A helical minibinder against a haptophyte 4a-hydroxytetrahydrobiopterin dehydratase

The target is 4a-hydroxytetrahydrobiopterin dehydratase from Haptophyta, and the chain considered here may be a single domain of it. Its sequence is: MPALPRWQLSEDNKLIRTRFVARDWAAAMRFFNGVSAIAEAEGHHPDLHLTNFREVSVELSTHAIGGLSLPDLVLAAKIDAIDVPLSAKWLKSPEGQPYASTPKTACPAAAD

The site consists of one face of a helix, a nearby strand and the surrounding loops. Against it lies a minibinder of 75 residues, whose starting sequence is: PLSSEERLERFERYNLRVVQGQPLTKEEAREWRRDGRKVIRAMLKAFGIKPTKKLVRRFRKNHEREVRRKARRRR

Co-folded model of the target and the binder:
Amino acid sequence: MPALPRWQLSEDNKLIRTRFVARDWAAAMRFFNGVSAIAEAEGHHPDLHLTNFREVSVELSTHAIGGLSLPDLVLAAKIDAIDVPLSAKWLKSPEGQPYASTPKTACPAAAD
Amino acid sequence: PLSSEERLERFERYNLRVVQGQPLTKEEAREWRRDGRKVIRAMLKAFGIKPTKKLVRRFRKNHEREVRRKARRRR
């Protein structure tokens, strides 16, 4: 059904977010470096959170207008394509199901 | 009819022209707005979000505010 099921719209429709548990600290940091490259290229920067050394969340909103804009969705789609090793235990949990069932690498090959 | 990627690219080119203060013809402005609605609907669907008229209008309105803000900063 949806190609990007890992992202959820907030109840007030003002932001979109994803959360996952990385395999380890190094995987989380490589993910953030990948996000940094995309954010700089797009001129649009998400809120990034790292807690408990490997629990990652990404929140997207356009601060200047106090809500969601199309750049937020575009950036989320590009971030979703980053390959990140995840906690196997977390993937078996209900929270991990969107990451277990719809791998990002299903994106078209045209996106080298 | 354009692919989703081609439509996004055309939409982004129009956005850049508007931000840079380059005029759009009446037909180009219509195409810009049409491309915007289609891009927004496609993106919402990709995220599993129902693209209701209200939500699409909200995204379009927010986009217009963003483009106008960027254009003002370039003066």

The target helix presents L70, L73, V74, A76 and A77. At the outset, binder F11 in the first helix and V39 and I40 in the second gather around target L70. Binder M43, L44 and F47 continue along the target helix, and I49, in the following loop, meets target L9. The third binder helix lays F59, N62, R65 and R69 along the target loop from A64 to S69. Every verdict on binding here rests on a computed assessment of a predicted structure, so neither structures nor outcomes are measured. Each design is made from the current lead, the best so far, which is initially the starting sequence.

The first design carries F59Y, and its predicted affinity for the target falls. Binder F59 rests against target L68, S69 and L73, whereas the tyrosine variant has no reliable modelled placement. Tyrosine adds only a hydroxyl, which suggests that this partly nonpolar spot lacks either room or a hydrogen-bond partner for it. The change is dropped.

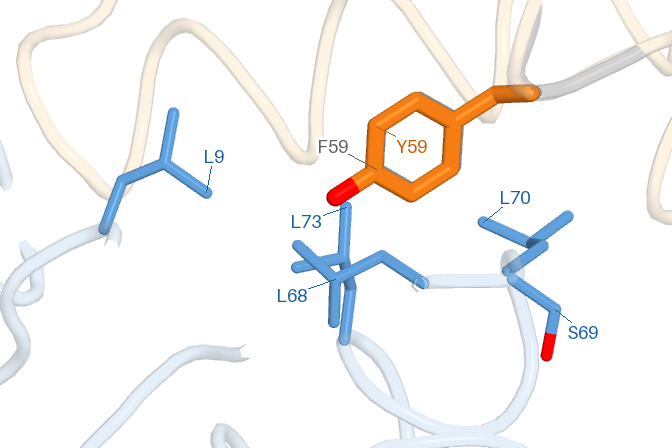
F59Y laid onto the earlier design's pose, with the old side chain in gray, the new one in orange and target L9, L68, S69, L70 and L73 in blue. Only one of the repeated predictions is pictured each time, with dashes for its possible hydrogen bonds; the text counts only contacts that most of the models share.

Versus the current lead, the F47V variant is predicted to be the weaker binder. The ring of binder F47 lies among target L4, W7, I16, L73, A76 and A77, which form a hydrophobic pocket. With valine the pose is uncertain; its short, beta-branched side chain probably fills the pocket poorly and is less suited to a helix. F47 stays.

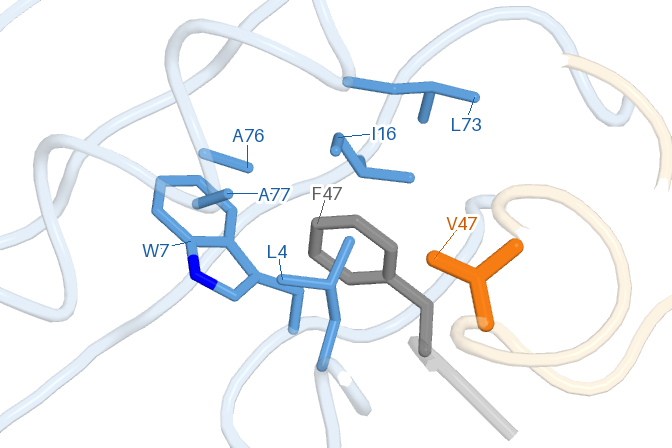
F47V, shown with target L4, W7, I16, L73, A76 and A77.

Computationally, the binder carrying F47M and N62I binds far less favorably than the current lead. It exchanges the ring in the pocket for a flexible chain and removes binder N62, which touches target I65 and hydrogen-bonds to the backbone of target L68. An isoleucine side chain cannot make such a bond. No dependable pose emerges, the loss cannot be divided between the changes, and both are discarded.

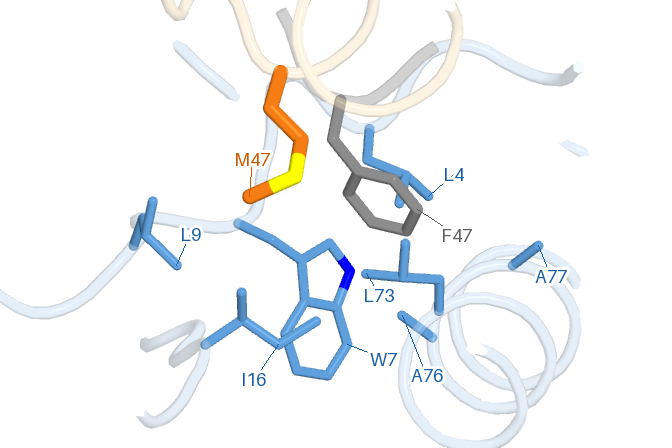
F47M amid target L4, W7, L9, I16, L73, A76 and A77.

The modelled interaction of the A46S variant loses strength against the current lead. Binder A46 makes a backbone-to-backbone hydrogen bond with target L4. Serine could in principle keep it, so that contact does not explain why the variant fails to settle into a clear pose. The lower helix propensity of serine is one possible cause. The lead is unchanged.

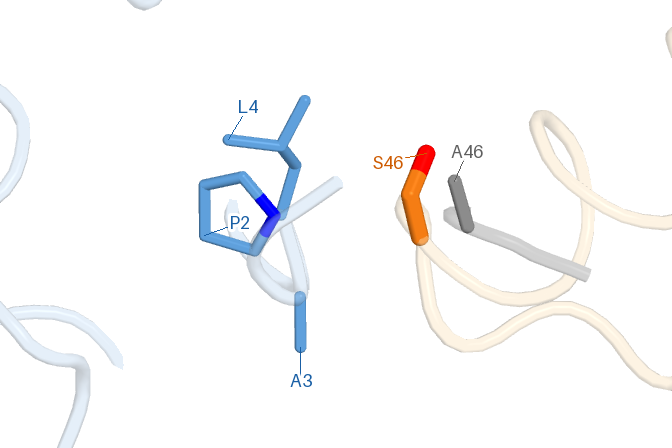
A46S beside target P2, A3 and L4.

The next design combines A46L with F47M, and predicted affinity worsens. These changes alter both the binder residue bonded to target L4 and its neighbor in the pocket by target W7, and the complex is too uncertain to supply new contacts. Methionine at 47 has now appeared in two weaker predictions, but never alone, so its own effect is unresolved. Neither change is kept.

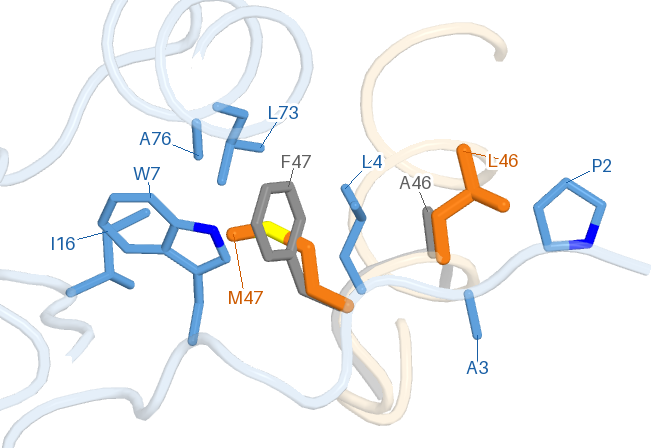
A46L and F47M with target P2, A3, L4, W7, I16, L73 and A76.

Against the current lead, the F47Y variant is expected to be much the weaker binder. The packing of binder F47 against target W7, I16, L73 and their neighbors gives way to an unresolved pose. A likely reason is that the added hydroxyl crowds the pocket or must shed water without gaining a good partner. The change is rejected.

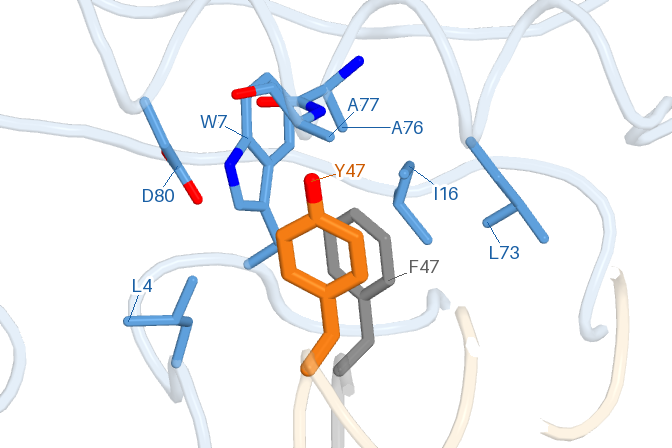
F47Y with target L4, W7, I16, L73, A76, A77 and D80.

In the computation, the binder carrying R33G and A46Y binds more favorably than the current lead. Binder position 33 has no steady target contact as either arginine or glycine. At 46, the backbone bond to target L4 is replaced by tyrosine packing against target A77 and a hydrogen bond to target D80, while binder F47 also loses touch with L4. The tyrosine, offering both a ring and a polar tip, is the more plausible source of the gain, although no design separates it from R33G. Both changes pass into the new lead.

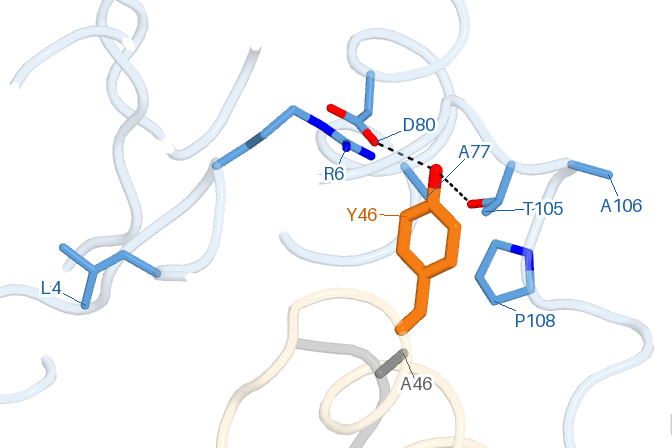
A46Y with target L4, R6, A77, D80, T105, A106 and P108.

The predicted interaction of the R65L variant keeps about the strength of the current lead. Leucine lies against target I65 as the arginine does. Elsewhere, binder R58 gains a contact with target N13, and binder N62 loses one with target S69. The hydrocarbon stem of arginine apparently serves as well as leucine here, and R65 remains.

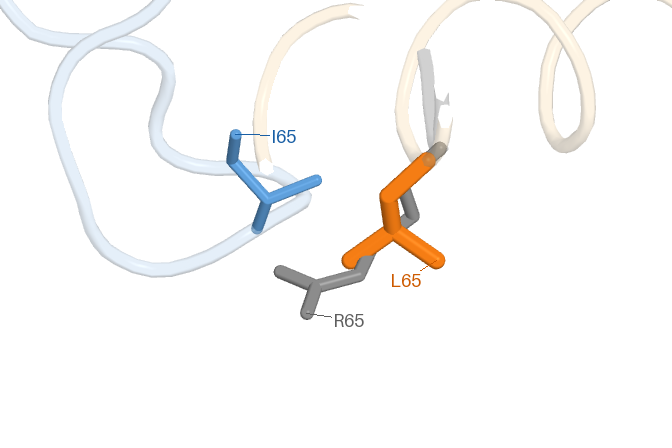
R65L next to target I65.

With I49Q, computed affinity for the target drops sharply. Binder I49 leans on target L9, and the glutamine variant cannot be placed with confidence. Although it sits in a loop, this isoleucine seems to provide a nonpolar contact that an amide cannot replace. It is retained.

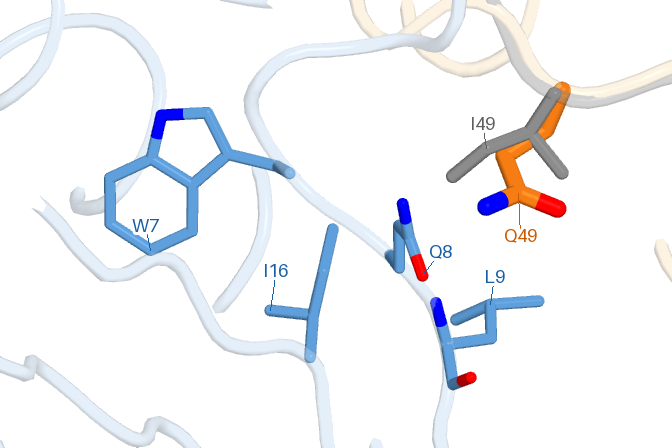
I49Q laid onto the earlier design's pose, near target W7, Q8, L9 and I16.

Versus the current lead, the R65Q variant is predicted to be an about equally good binder. Glutamine preserves the contact with target I65. Since charged, nonpolar and neutral polar side chains all fare alike, binder position 65 appears to need little beyond some surface to set against that isoleucine. The lead stays as it is.

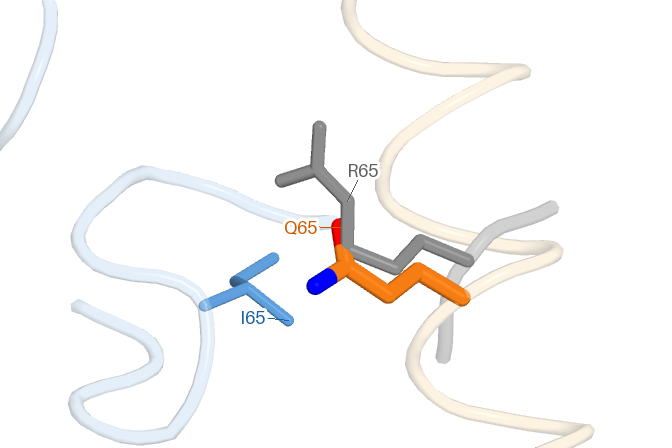
R65Q next to target I65.

Computationally, the binder carrying M43Q compares very unfavorably with the current lead. Binder M43 covers target L73 and V74 in the lead, but no trustworthy arrangement is found with glutamine. The two side chains are similar in length, which points to polarity as the problem: an amide is costly to bury against aliphatic residues. M43 is kept.

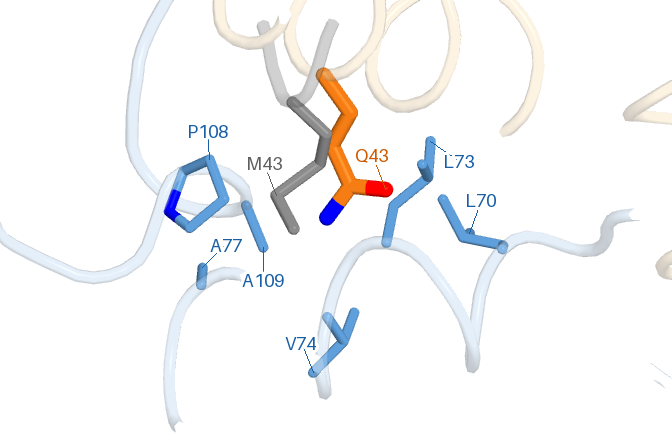
M43Q with target L70, L73, V74, A77, P108 and A109.

The modelled interaction of the F59I variant gains strength over the current lead. Isoleucine meets target L68, S69 and L73, just as phenylalanine does, and binder F47 loses its contact with target I16, so the contacts do not explain the gain. Taken with F59Y, the result suggests that a compact nonpolar side chain fits here better than a ring. F59I is carried forward.

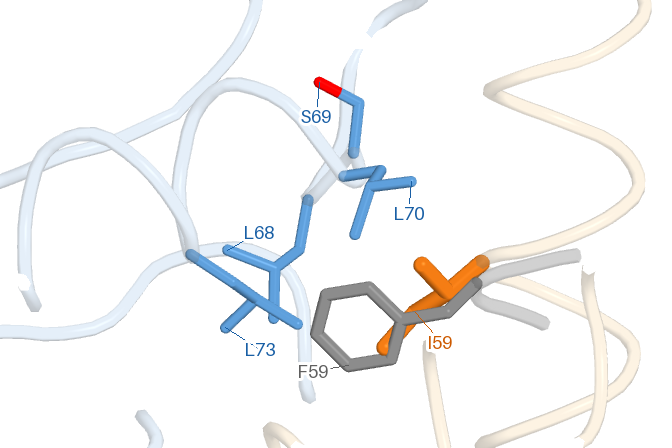
F59I against target L68, S69, L70 and L73.

The following design introduces L8F, and predicted affinity is essentially maintained. In the first binder helix, L8 touches target A109, whereas phenylalanine touches target V74. One nonpolar contact seems to be traded for another of similar worth, and the change is not adopted.

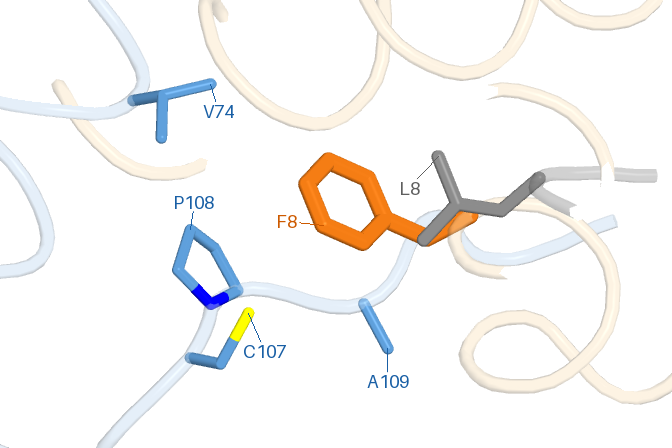
L8F with target V74, C107, P108 and A109.

Compared with the current lead, the variant with V39Y and R58H is expected to bind about equally well. Tyrosine keeps the valine's contact with target L70 and extends to V74 and A109, while binder Y46 picks up target P108. Binder R58 only grazes target D12, N13 and K14, and histidine makes no consistent contact. The changes may offset each other or may both matter little; either way, broader contact brings no net predicted gain, and neither is kept.

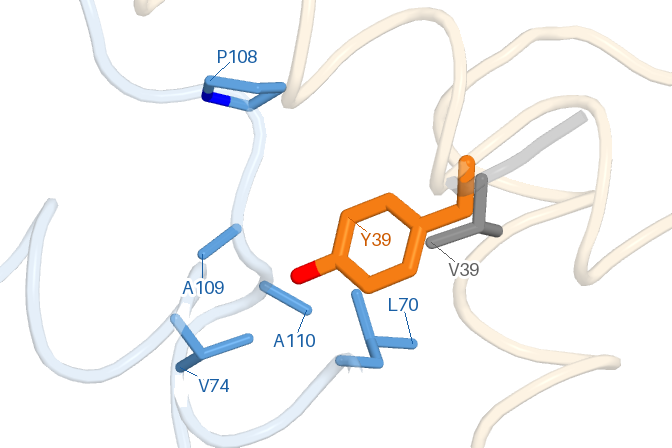
V39Y with target L70, V74, P108, A109 and A110.

By computation, the binder carrying L44K binds much less favorably than the current lead. Binder L44 sits against target L73, and with lysine the binding mode is undefined. The change would bring a charge into the hydrophobic middle of the interface, probably at a heavy cost in lost hydration. L44 stays.

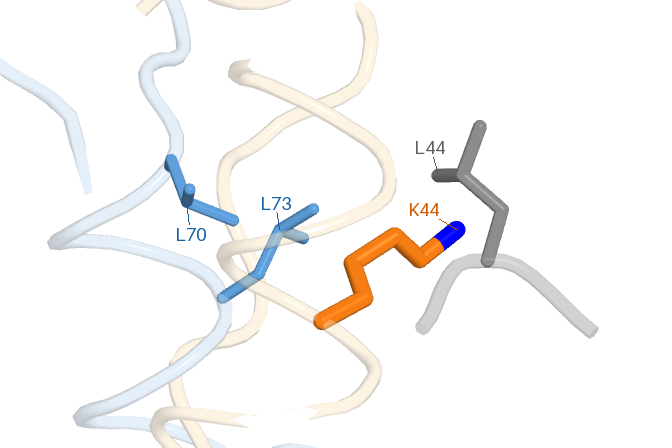
L44K laid onto the earlier design's pose, beside target L70 and L73.

The predicted interaction of the E66L variant gains greatly in strength over the current lead. In the third binder helix, E66 touches target I65; leucine keeps that contact and adds target T62 and P71. Binder Y46 also gains target P108. The likely explanation is that leucine covers a largely nonpolar patch poorly suited to a carboxylate. Made alone, this change can take the credit, and the design becomes the lead.

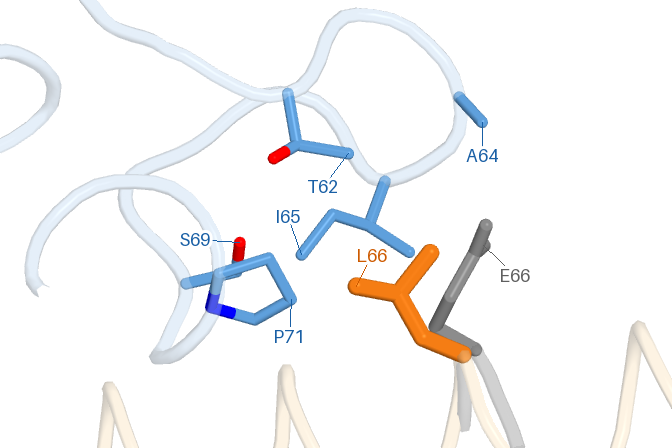
E66L with target T62, A64, I65, S69 and P71.

With R37A and F47L together, predicted affinity improves. Binder position 37 makes no lasting target contact before or after. Leucine at 47 gives up target W7 but holds L73, A76 and A77, and binder I59 regains a contact with target L73 that has lapsed in the lead. The pocket evidently does not require a ring, and leucine may succeed by reaching farther than valine while remaining nonpolar. However, the earlier variants at 47 have a different background, and R37A may contribute. Both changes enter the lead.

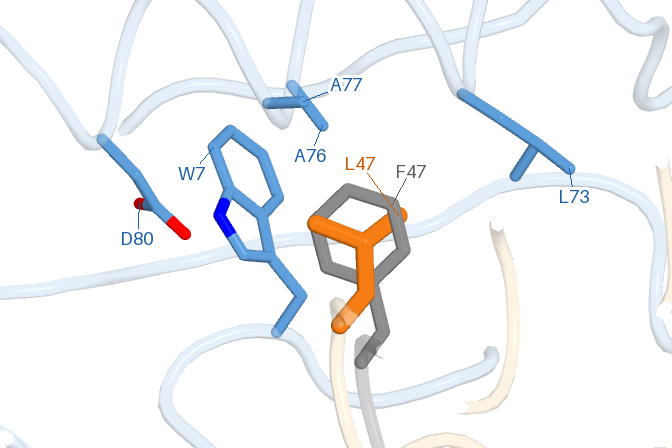
F47L with target W7, L73, A76, A77 and D80.

Versus the current lead, the variant with L44Q and Y46V is predicted to be a far weaker binder. In the lead, binder L44 contacts target L73, while Y46 lies against target A77, A106, C107 and P108 and now hydrogen-bonds to the backbone of T105. The variant yields no credible pose. Polarity at 44 and lost reach at 46 could each be responsible, and both changes are set aside.

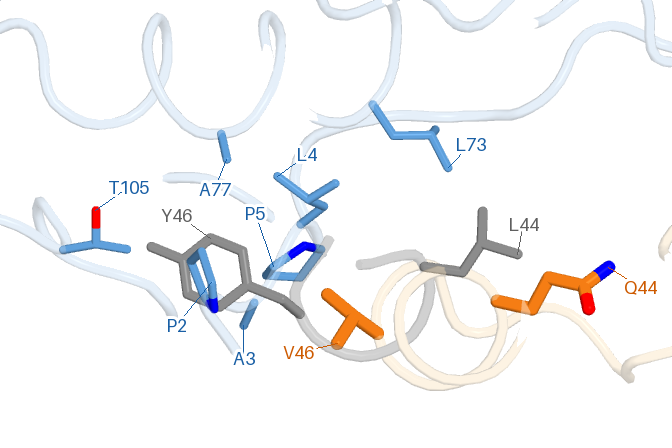
L44Q and Y46V with target P2, A3, L4, P5, L73, A77 and T105.

The best design overall therefore carries R33G, R37A, A46Y, F47L, F59I and E66L. It is predicted to bind far better than the starting design, with a confidently modelled interface. Its sequence is: PLSSEERLERFERYNLRVVQGQPLTKEEAREWGRDGAKVIRAMLKYLGIKPTKKLVRRIRKNHERLVRRKARRRR

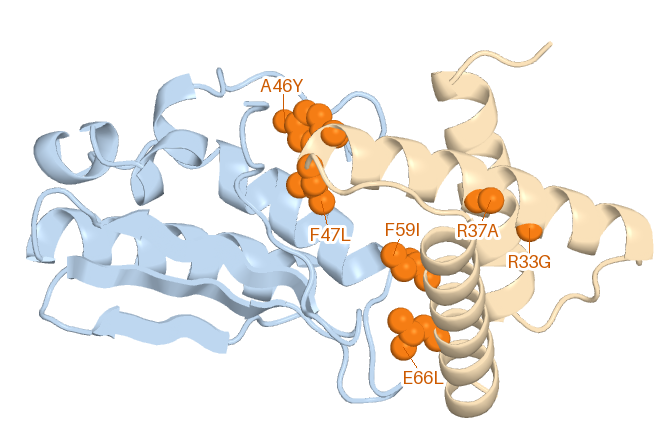
The whole final complex, with the target in pale blue, the binder in pale orange and the side chains that differ from the start as orange spheres.

For this target, the predictions favor a nonpolar surface centered on target L73: methionine at binder position 43, leucine at 44 and 47, and isoleucine at 59. Isoleucine at 49 extends that surface to target L9, and leucine at 66, which brings the one large predicted gain, covers target T62, I65 and P71. At the edges, the favored design uses residues that both pack and hydrogen-bond, with binder Y46 reaching the target loop from T105 to P108 and binder N62 meeting the backbone of target L68, although neither contribution is isolated. Binder position 65 is permissive, and the alternatives tried at 8, 39 and 58 make little net difference.

The predictions disfavor polar or charged replacements at binder positions 43, 44 and 49, tyrosine at 47 or 59, valine at 47 and serine at 46. They favor aliphatic side chains of fitting size in the middle of the site, with polar groups placed at the rim, where partners are available.